Q: The target is a glycosyl transferase family 28 C-terminal domain-containing protein from Bacillota, possibly one domain of it: MIFVTLGTFDLPFNRLLEYIDKLIEEGIIKEEVIVQAGFTKHNTKNFKIIDFTSSDEMEDYYDRASFVVSHGGTGSLMMGVKKGKKMIGVPRLAKYGEHNNDHQIEIVELLKEQGLILTAYDYEQFKEAVEKIEEFEPKKYESKTQVIIDYISDFIDSL

The starting minibinder is: SEKEKMLRQLEKVKNDFMSLLKQVDDLLKEMKEKGKEDPRDEERLRDAKYDIIPEAEDLRVTGVKDRKELKDPLEELVDETKKILKEVRPKVN

The predicted pose of the binder on its target:
Amino acid sequence: MIFVTLGTFDLPFNRLLEYIDKLIEEGIIKEEVIVQAGFTKHNTKNFKIIDFTSSDEMEDYYDRASFVVSHGGTGSLMMGVKKGKKMIGVPRLAKYGEHNNDHQIEIVELLKEQGLILTAYDYEQFKEAVEKIEEFEPKKYESKTQVIIDYISDFIDSL
Amino acid sequence: SEKEKMLRQLEKVKNDFMSLLKQVDDLLKEMKEKGKEDPRDEERLRDAKYDIIPEAEDLRVTGVKDRKELKDPLEELVDETKKILKEVRPKVN
């Protein structure tokens, strides 16, 4: 199955769900799709929509998924990255009224640059990401907390 | 000495940040144990925990030229994390 999470932000993110509908209708997505949609309202026959999940349910969906599609929230992305899941990040964009700012772009680009996730900003990029995700081998995540701790320690030692 | 004072200040900021990350983990665990889970508050706590990633990468790529470049980003993360903990903890107690 494919798990999709839109997070809990209270602006709508129908754009991602429309991409998924289209890929299912085109026969590109053939697996069961389960969506945690938060406050987003969407009518479809193509997939199951859940508004909110418990932490245990969320972990179970991540563990069962062949890959995960997530909005650009750091916590949601890192849950998959730490588990070594194949991830597609689709950031909420301010120009579509999906978020108050474009901060999610910064997050998804950073993780993409580290080889941890694939990203998509429009339908064609999302289609391409879905077609490539089975071959995608995410790099192993290295803790960034330890990176900053080591950098501070090295700076102190250099004085 | 001035060097020793600066080293203590940087170590304190580092330790304060690590302490707050532990408090976030502990609060998430307590929310689950008490059945006081809230998906939005949990998302905010998890975001705070991992928002160090952009800061760590900026430090790695650009390098630190002075103490302010290292201290200020960590203090911002500490302050934001404290705000979230202050808002959420009373709902769990």
């Amino acid at each position: 199955m494919i798990f999709v999470t839109l997070g809990t932000f209270d602006l709508p993110f129908n754009r991602l769900l429309e991409y998924i509908d289209k890929l299912i209708e085109e026969g590109i997505i053939k697996e069961e799709v389960i969506v945690q949609a938060g406050f987003t309202k969407h009518n479809t026959k193509n997939f199951k929509i859940i508004d909110f999940t418990s932490s245990d349910e969320m972990e179970d969906y991540y563990d069962r998924a062949s890959f995960v599609v997530s909005h650009g929230g750091t916590g949601s992305l890192m849950m998959g990255v730490k588990k070594g899941k194949k991830m597609i990040g689709v950031p909420r964009l301010a120009k579509y009224g999906e978020h108050n700012n474009d901060h999610q772009i910064e997050i998804v680009e950073l993780l993409k640059e580290q080889g941890l996730i694939l990203t998509a900003y429009d339908y064609e990029q999302f289609k391409e990401a879905v077609e490539k995700i089975e071959e995608f081998e995410p790099k192993k995540y290295e803790s960034k907390t330890q990176v900053i701790i080591d950098y501070i320690s090295d700076f102190i030692d250099s004085l | 000495s001035e060097k020793e004072k600066m080293l203590r200040q940087l170590e304190k900021v580092k330790n304060d940040f690590m302490s707050l990350l532990k408090q976030v983990d502990d609060l998430l665990k307590e929310m689950k144990e008490k059945g006081k889970e809230d998906p939005r508050d949990e998302e905010r706590l998890r975001d705070a925990k991992y928002d160090i990633i952009p800061e760590a990468e900026d430090l790695r790529v650009t390098g630190v030229k002075d103490r302010k470049e290292l201290k200020d980003p960590l203090e911002e993360l500490v302050d934001e994390t404290k705000k979230i903990l202050k808002e959420v903890r009373p709902k769990v107690n």

Where do they meet?

A: Binder helix 2 runs from target T8 and S55, past T74 and M78, to L110 and K144. Helices 1 and 3 cover a largely hydrophobic target stretch from I148 to L159. All structures and outcomes here are computed, so they are plausible estimates rather than measurements.

Q: With that design as the baseline, what does K14V do in the first round?

A: Computed binding goes down. On helix 1, lysine lies against target I149 and I152, while valine reaches only I149. Elsewhere, binder E57 loses its salt bridge to target K144, and binder V64 leaves target Y151. Lysine's long carbon chain may provide reach that valine lacks.

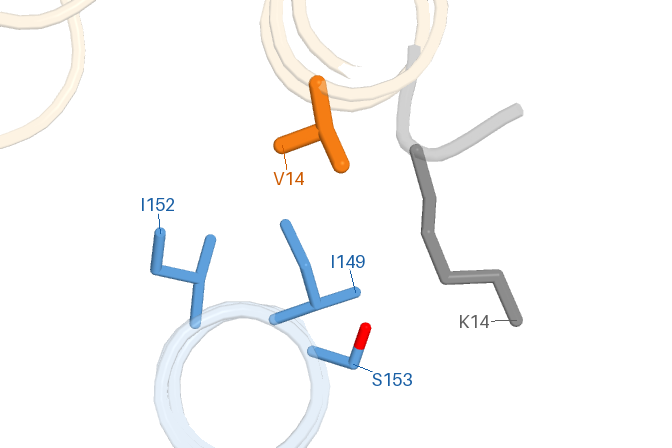
K14V near target I149, I152 and S153, with the old side chain gray, the new one orange and target residues blue. The close-ups each come from a single predicted structure, whose polar contacts are dashed; the text goes by what most predictions agree on, which may be fewer bonds.

Q: What about L7M, on the same helix?

A: It is predicted to be neutral, so leucine stays. Methionine keeps the contact with target I156 and adds L159, without evident benefit.

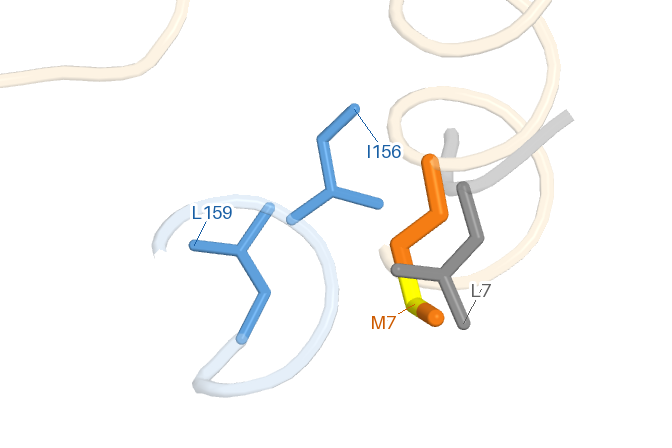
L7M beside target I156 and L159, with the old binder overlaid on the new pose.

Q: And K32M, farther along?

A: That variant is inferior by the score. Lysine forms a salt bridge with target D56, which methionine only grazes. A hydrophobic side chain may be poorly suited to a spot beside a carboxylate.

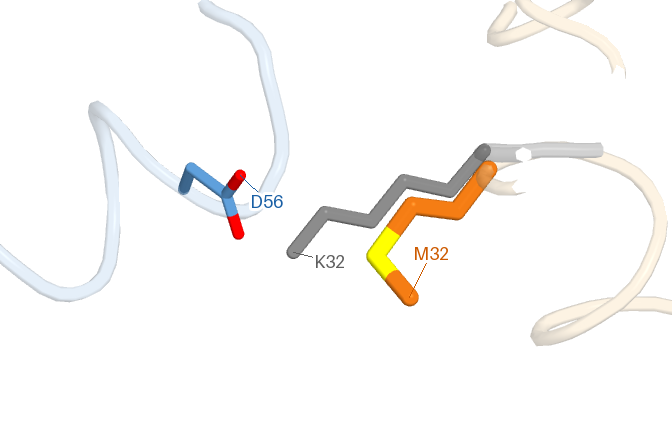
K32M beside target D56.

Q: How does P54L fare on helix 2?

A: Computed binding goes up sharply, making this the baseline. Proline rests on target I107 and L110, whereas leucine settles against T74, M78 and L111. It probably fills this hydrophobic patch better, and it restores the backbone hydrogen-bond donor that proline denies a helix. Other contacts shift too: binder F17 gains target I148 and I149, binder I52 leaves I148, and binder E57 touches target K144 without its former salt bridge.

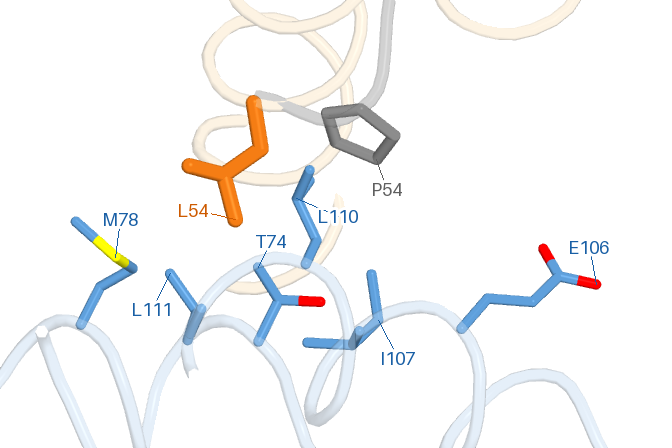
P54L among target T74, M78, I107, L110 and L111.

Q: What happens with L7K and F17I together?

A: The pair is predicted to be beneficial, and both helix 1 edits carry forward. Lysine keeps the contacts that leucine now has with target I156 and L159, and adds a hydrogen bond to the L159 backbone. Isoleucine retains target I149 but gives up I148. The hydrogen bond may help, though neither edit can be credited separately.

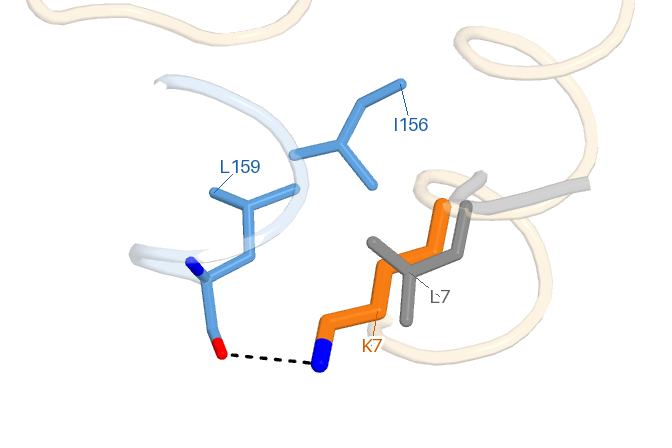
L7K beside target I156 and L159.

Q: What does P39I do, early in helix 2?

A: Computed binding holds level, and proline remains. Isoleucine adds target T8 and M58 to the existing F52 contact, and binder R40 gains a salt bridge to target D10. However, binder R46 loses its hydrogen bond to target S55, and binder K49 approaches the similarly charged target K82. These changes may cancel.

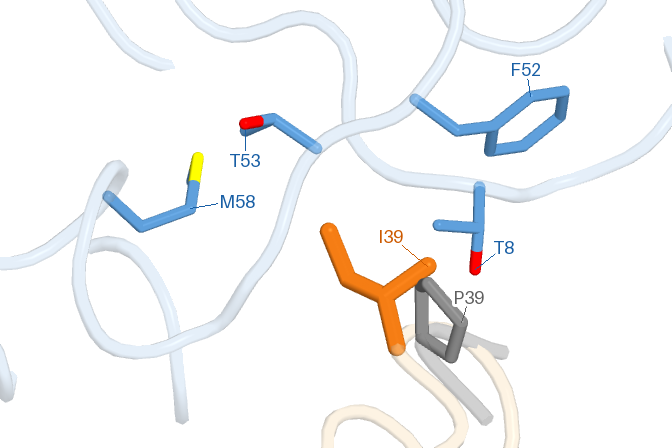
P39I among target T8, F52, T53 and M58.

Q: And M6V, back on helix 1?

A: It ties with the baseline by the score and is not kept. Methionine only brushes target L159, and valine has no lasting contact, so there seems little to lose.

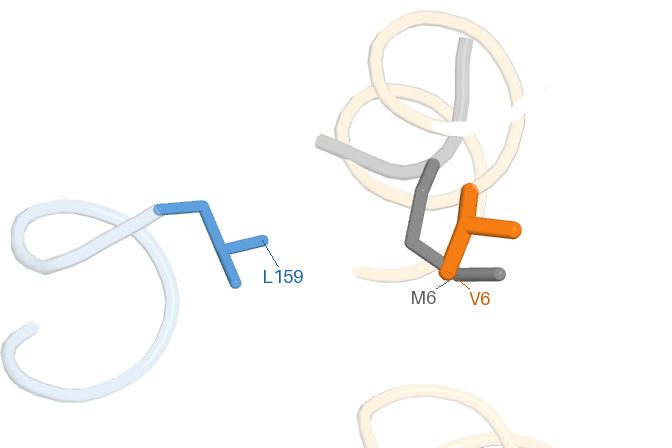
M6V near target L159.

Q: How does the round with E57P go?

A: The edit is predicted to be strongly deleterious. Proline keeps glutamate's contact with target K144 and adds I148, while hydrogen bonds to target T74 and H103 appear elsewhere. Binder K14 leaves target S153, but the contacts hardly explain so large a drop. Proline probably strains helix 2.

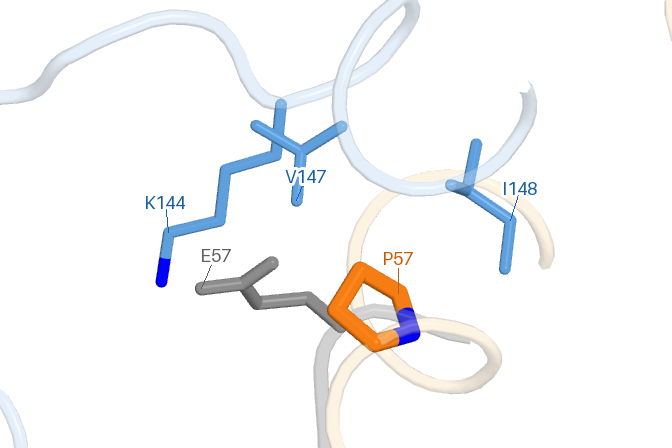
E57P beside target K144, V147 and I148.

Q: What about K32T?

A: Computed binding is essentially unchanged, and lysine stays. Threonine gives up the salt bridge to target D56 and makes no stable contact. Losing that bridge therefore cannot alone explain K32M; a small polar residue may simply be better tolerated here than methionine.

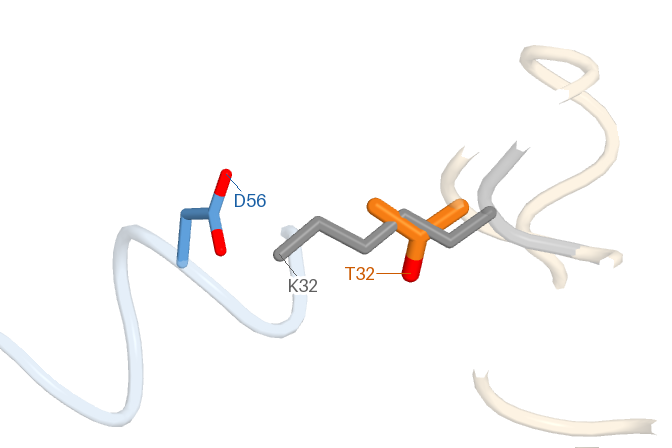
K32T near target D56.

Q: What comes of R67P?

A: It is superior by the score and joins the baseline. Both residues lie against target F155 and L159, so the contacts do not explain the gain. Position 67 is at the start of helix 3, where proline can steady the backbone without interrupting helical hydrogen bonds, which is a possible reason.

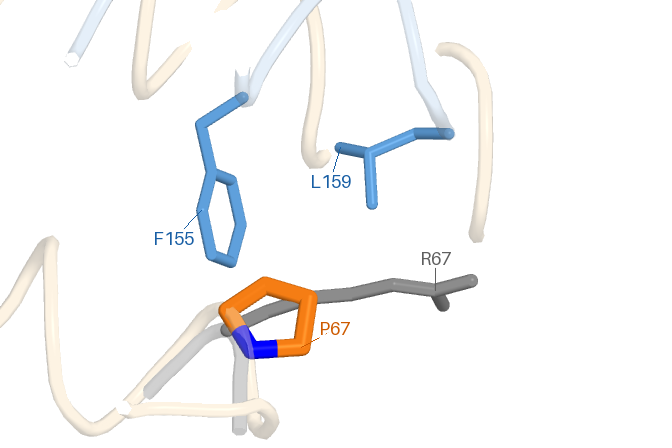
R67P beside target F155 and L159.

Q: And K3H combined with D51L?

A: Together they are predicted to be neutral, and neither is kept. On helix 1, histidine preserves the contact with target L159 and adds a hydrogen bond to its backbone. On helix 2, leucine loses aspartate's hydrogen bond to target T74 and only skims T74 and I107. A gain may offset a loss, or both may matter little.

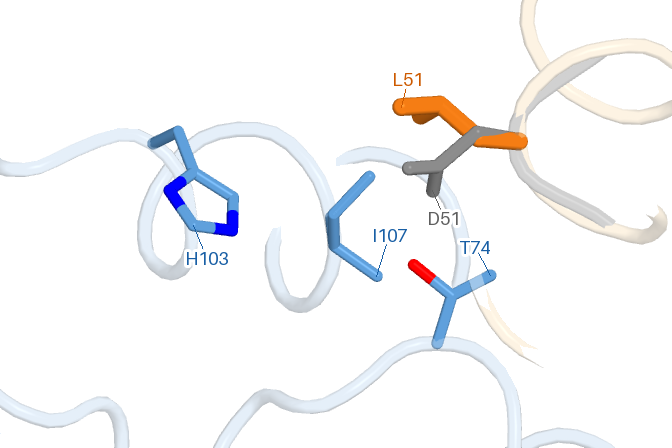
D51L near target T74, H103 and I107.

Q: How about I53E with R60M, both on helix 2?

A: Computed binding goes down steeply. Isoleucine sits loosely by target Y141, K144, T145 and I148; glutamate hydrogen-bonds to T145 and touches I148. Methionine keeps arginine's contacts with target V147 and Y151 while removing a positive charge near K144. Those changes look favorable, but binder Y50 loses its hydrogen bond to target K82, and partly burying glutamate may be costly. The two edits' effects cannot be separated.

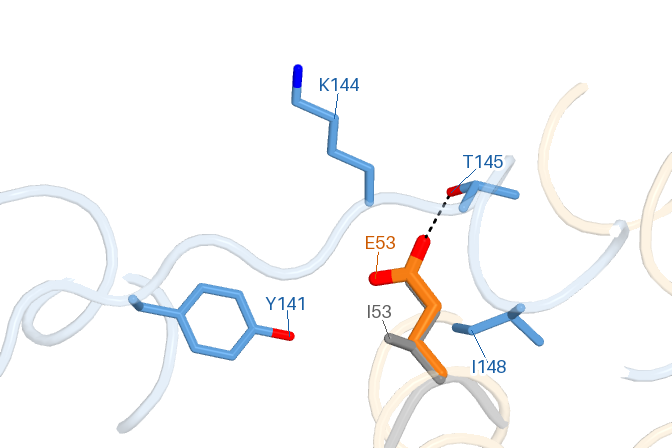
I53E among target Y141, K144, T145 and I148.

Q: What does D66E do in the loop before helix 3?

A: It makes no real difference by the score, so aspartate stays. Both acidic side chains make only glancing contact with target F155.

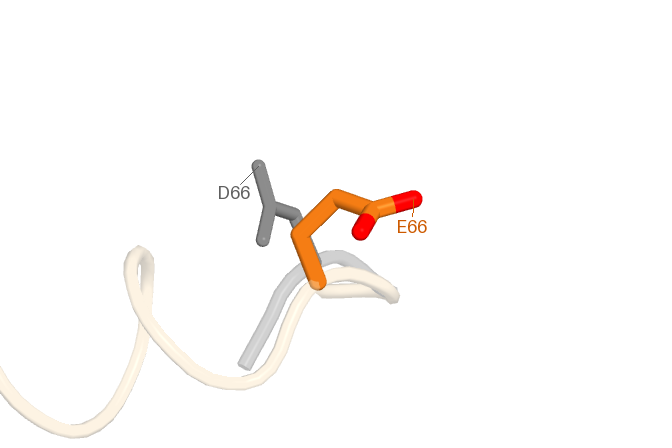
D66E, with no target residue close enough to be drawn.

Q: And E42P with K65G?

A: Computed binding stays about level, and the baseline stands. Proline, early in helix 2, loses glutamate's hydrogen bond to target S55, but binder E37 forms new ones there, perhaps compensating. In the loop, glycine removes only a faint contact with target F155.

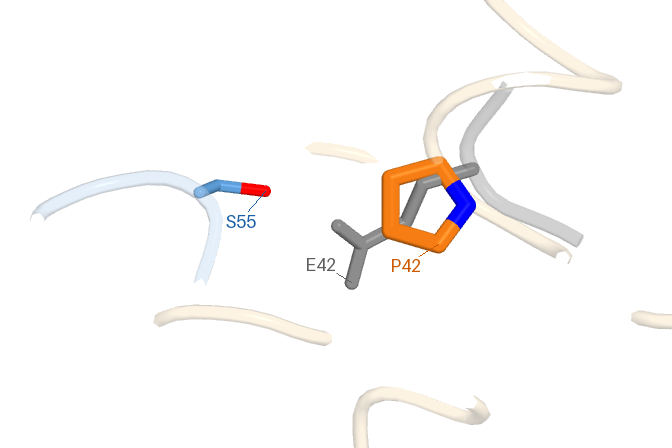
E42P beside target S55.

Q: What about L10F, on helix 1?

A: It is predicted to be deleterious. Phenylalanine keeps leucine's contacts with target F155 and I156 and adds L159, while packing against target I148 and I152 grows elsewhere. These gains do not account for the outcome; the ring may be too bulky to fit comfortably.

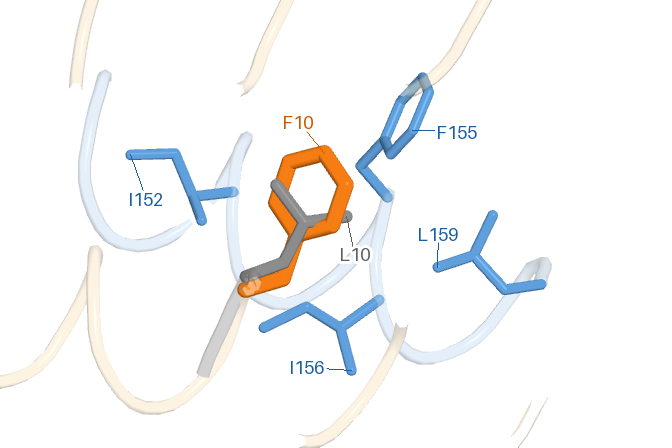
L10F among target I152, F155, I156 and L159.

Q: Which design ranks highest overall?

A: The one carrying L7K, F17I, P54L and R67P. It is far superior to the start by the score, with a confidently predicted interface: SEKEKMKRQLEKVKNDIMSLLKQVDDLLKEMKEKGKEDPRDEERLRDAKYDIILEAEDLRVTGVKDPKELKDPLEELVDETKKILKEVRPKVN

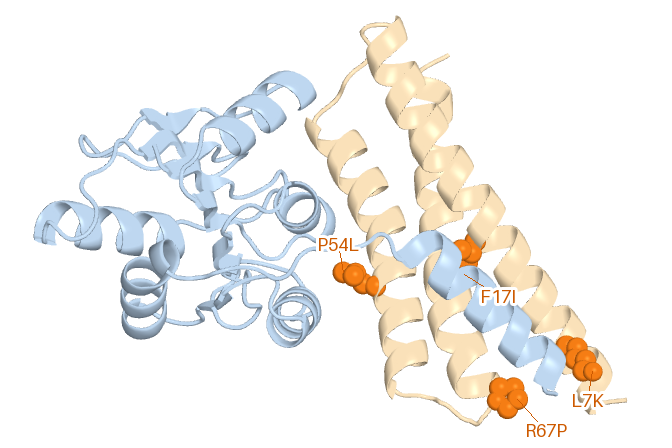
The final complex, with the target pale blue, the binder pale orange and side chains that differ from the start as orange spheres.

Q: What does this target want from a binder?

A: The predictions most clearly favor leucine at binder position 54, against target T74, M78 and L111. Along target I149 to L159, they favor binder L10, the long side chain of K14, K7 paired with I17, and proline at the start of helix 3.

The modelled interface also retains polar anchors on helix 2, though none is tested alone: binder E43 to target T8, R46 to S55, D47 to the T74 and G75 backbone, and Y50 to K82.

The predictions disfavor proline at binder position 57, E53 combined with M60, phenylalanine at 10, valine at 14 and methionine at 32. Extra contacts alone do not reliably raise computed binding; a side chain apparently must also suit the available space and its place in the helix.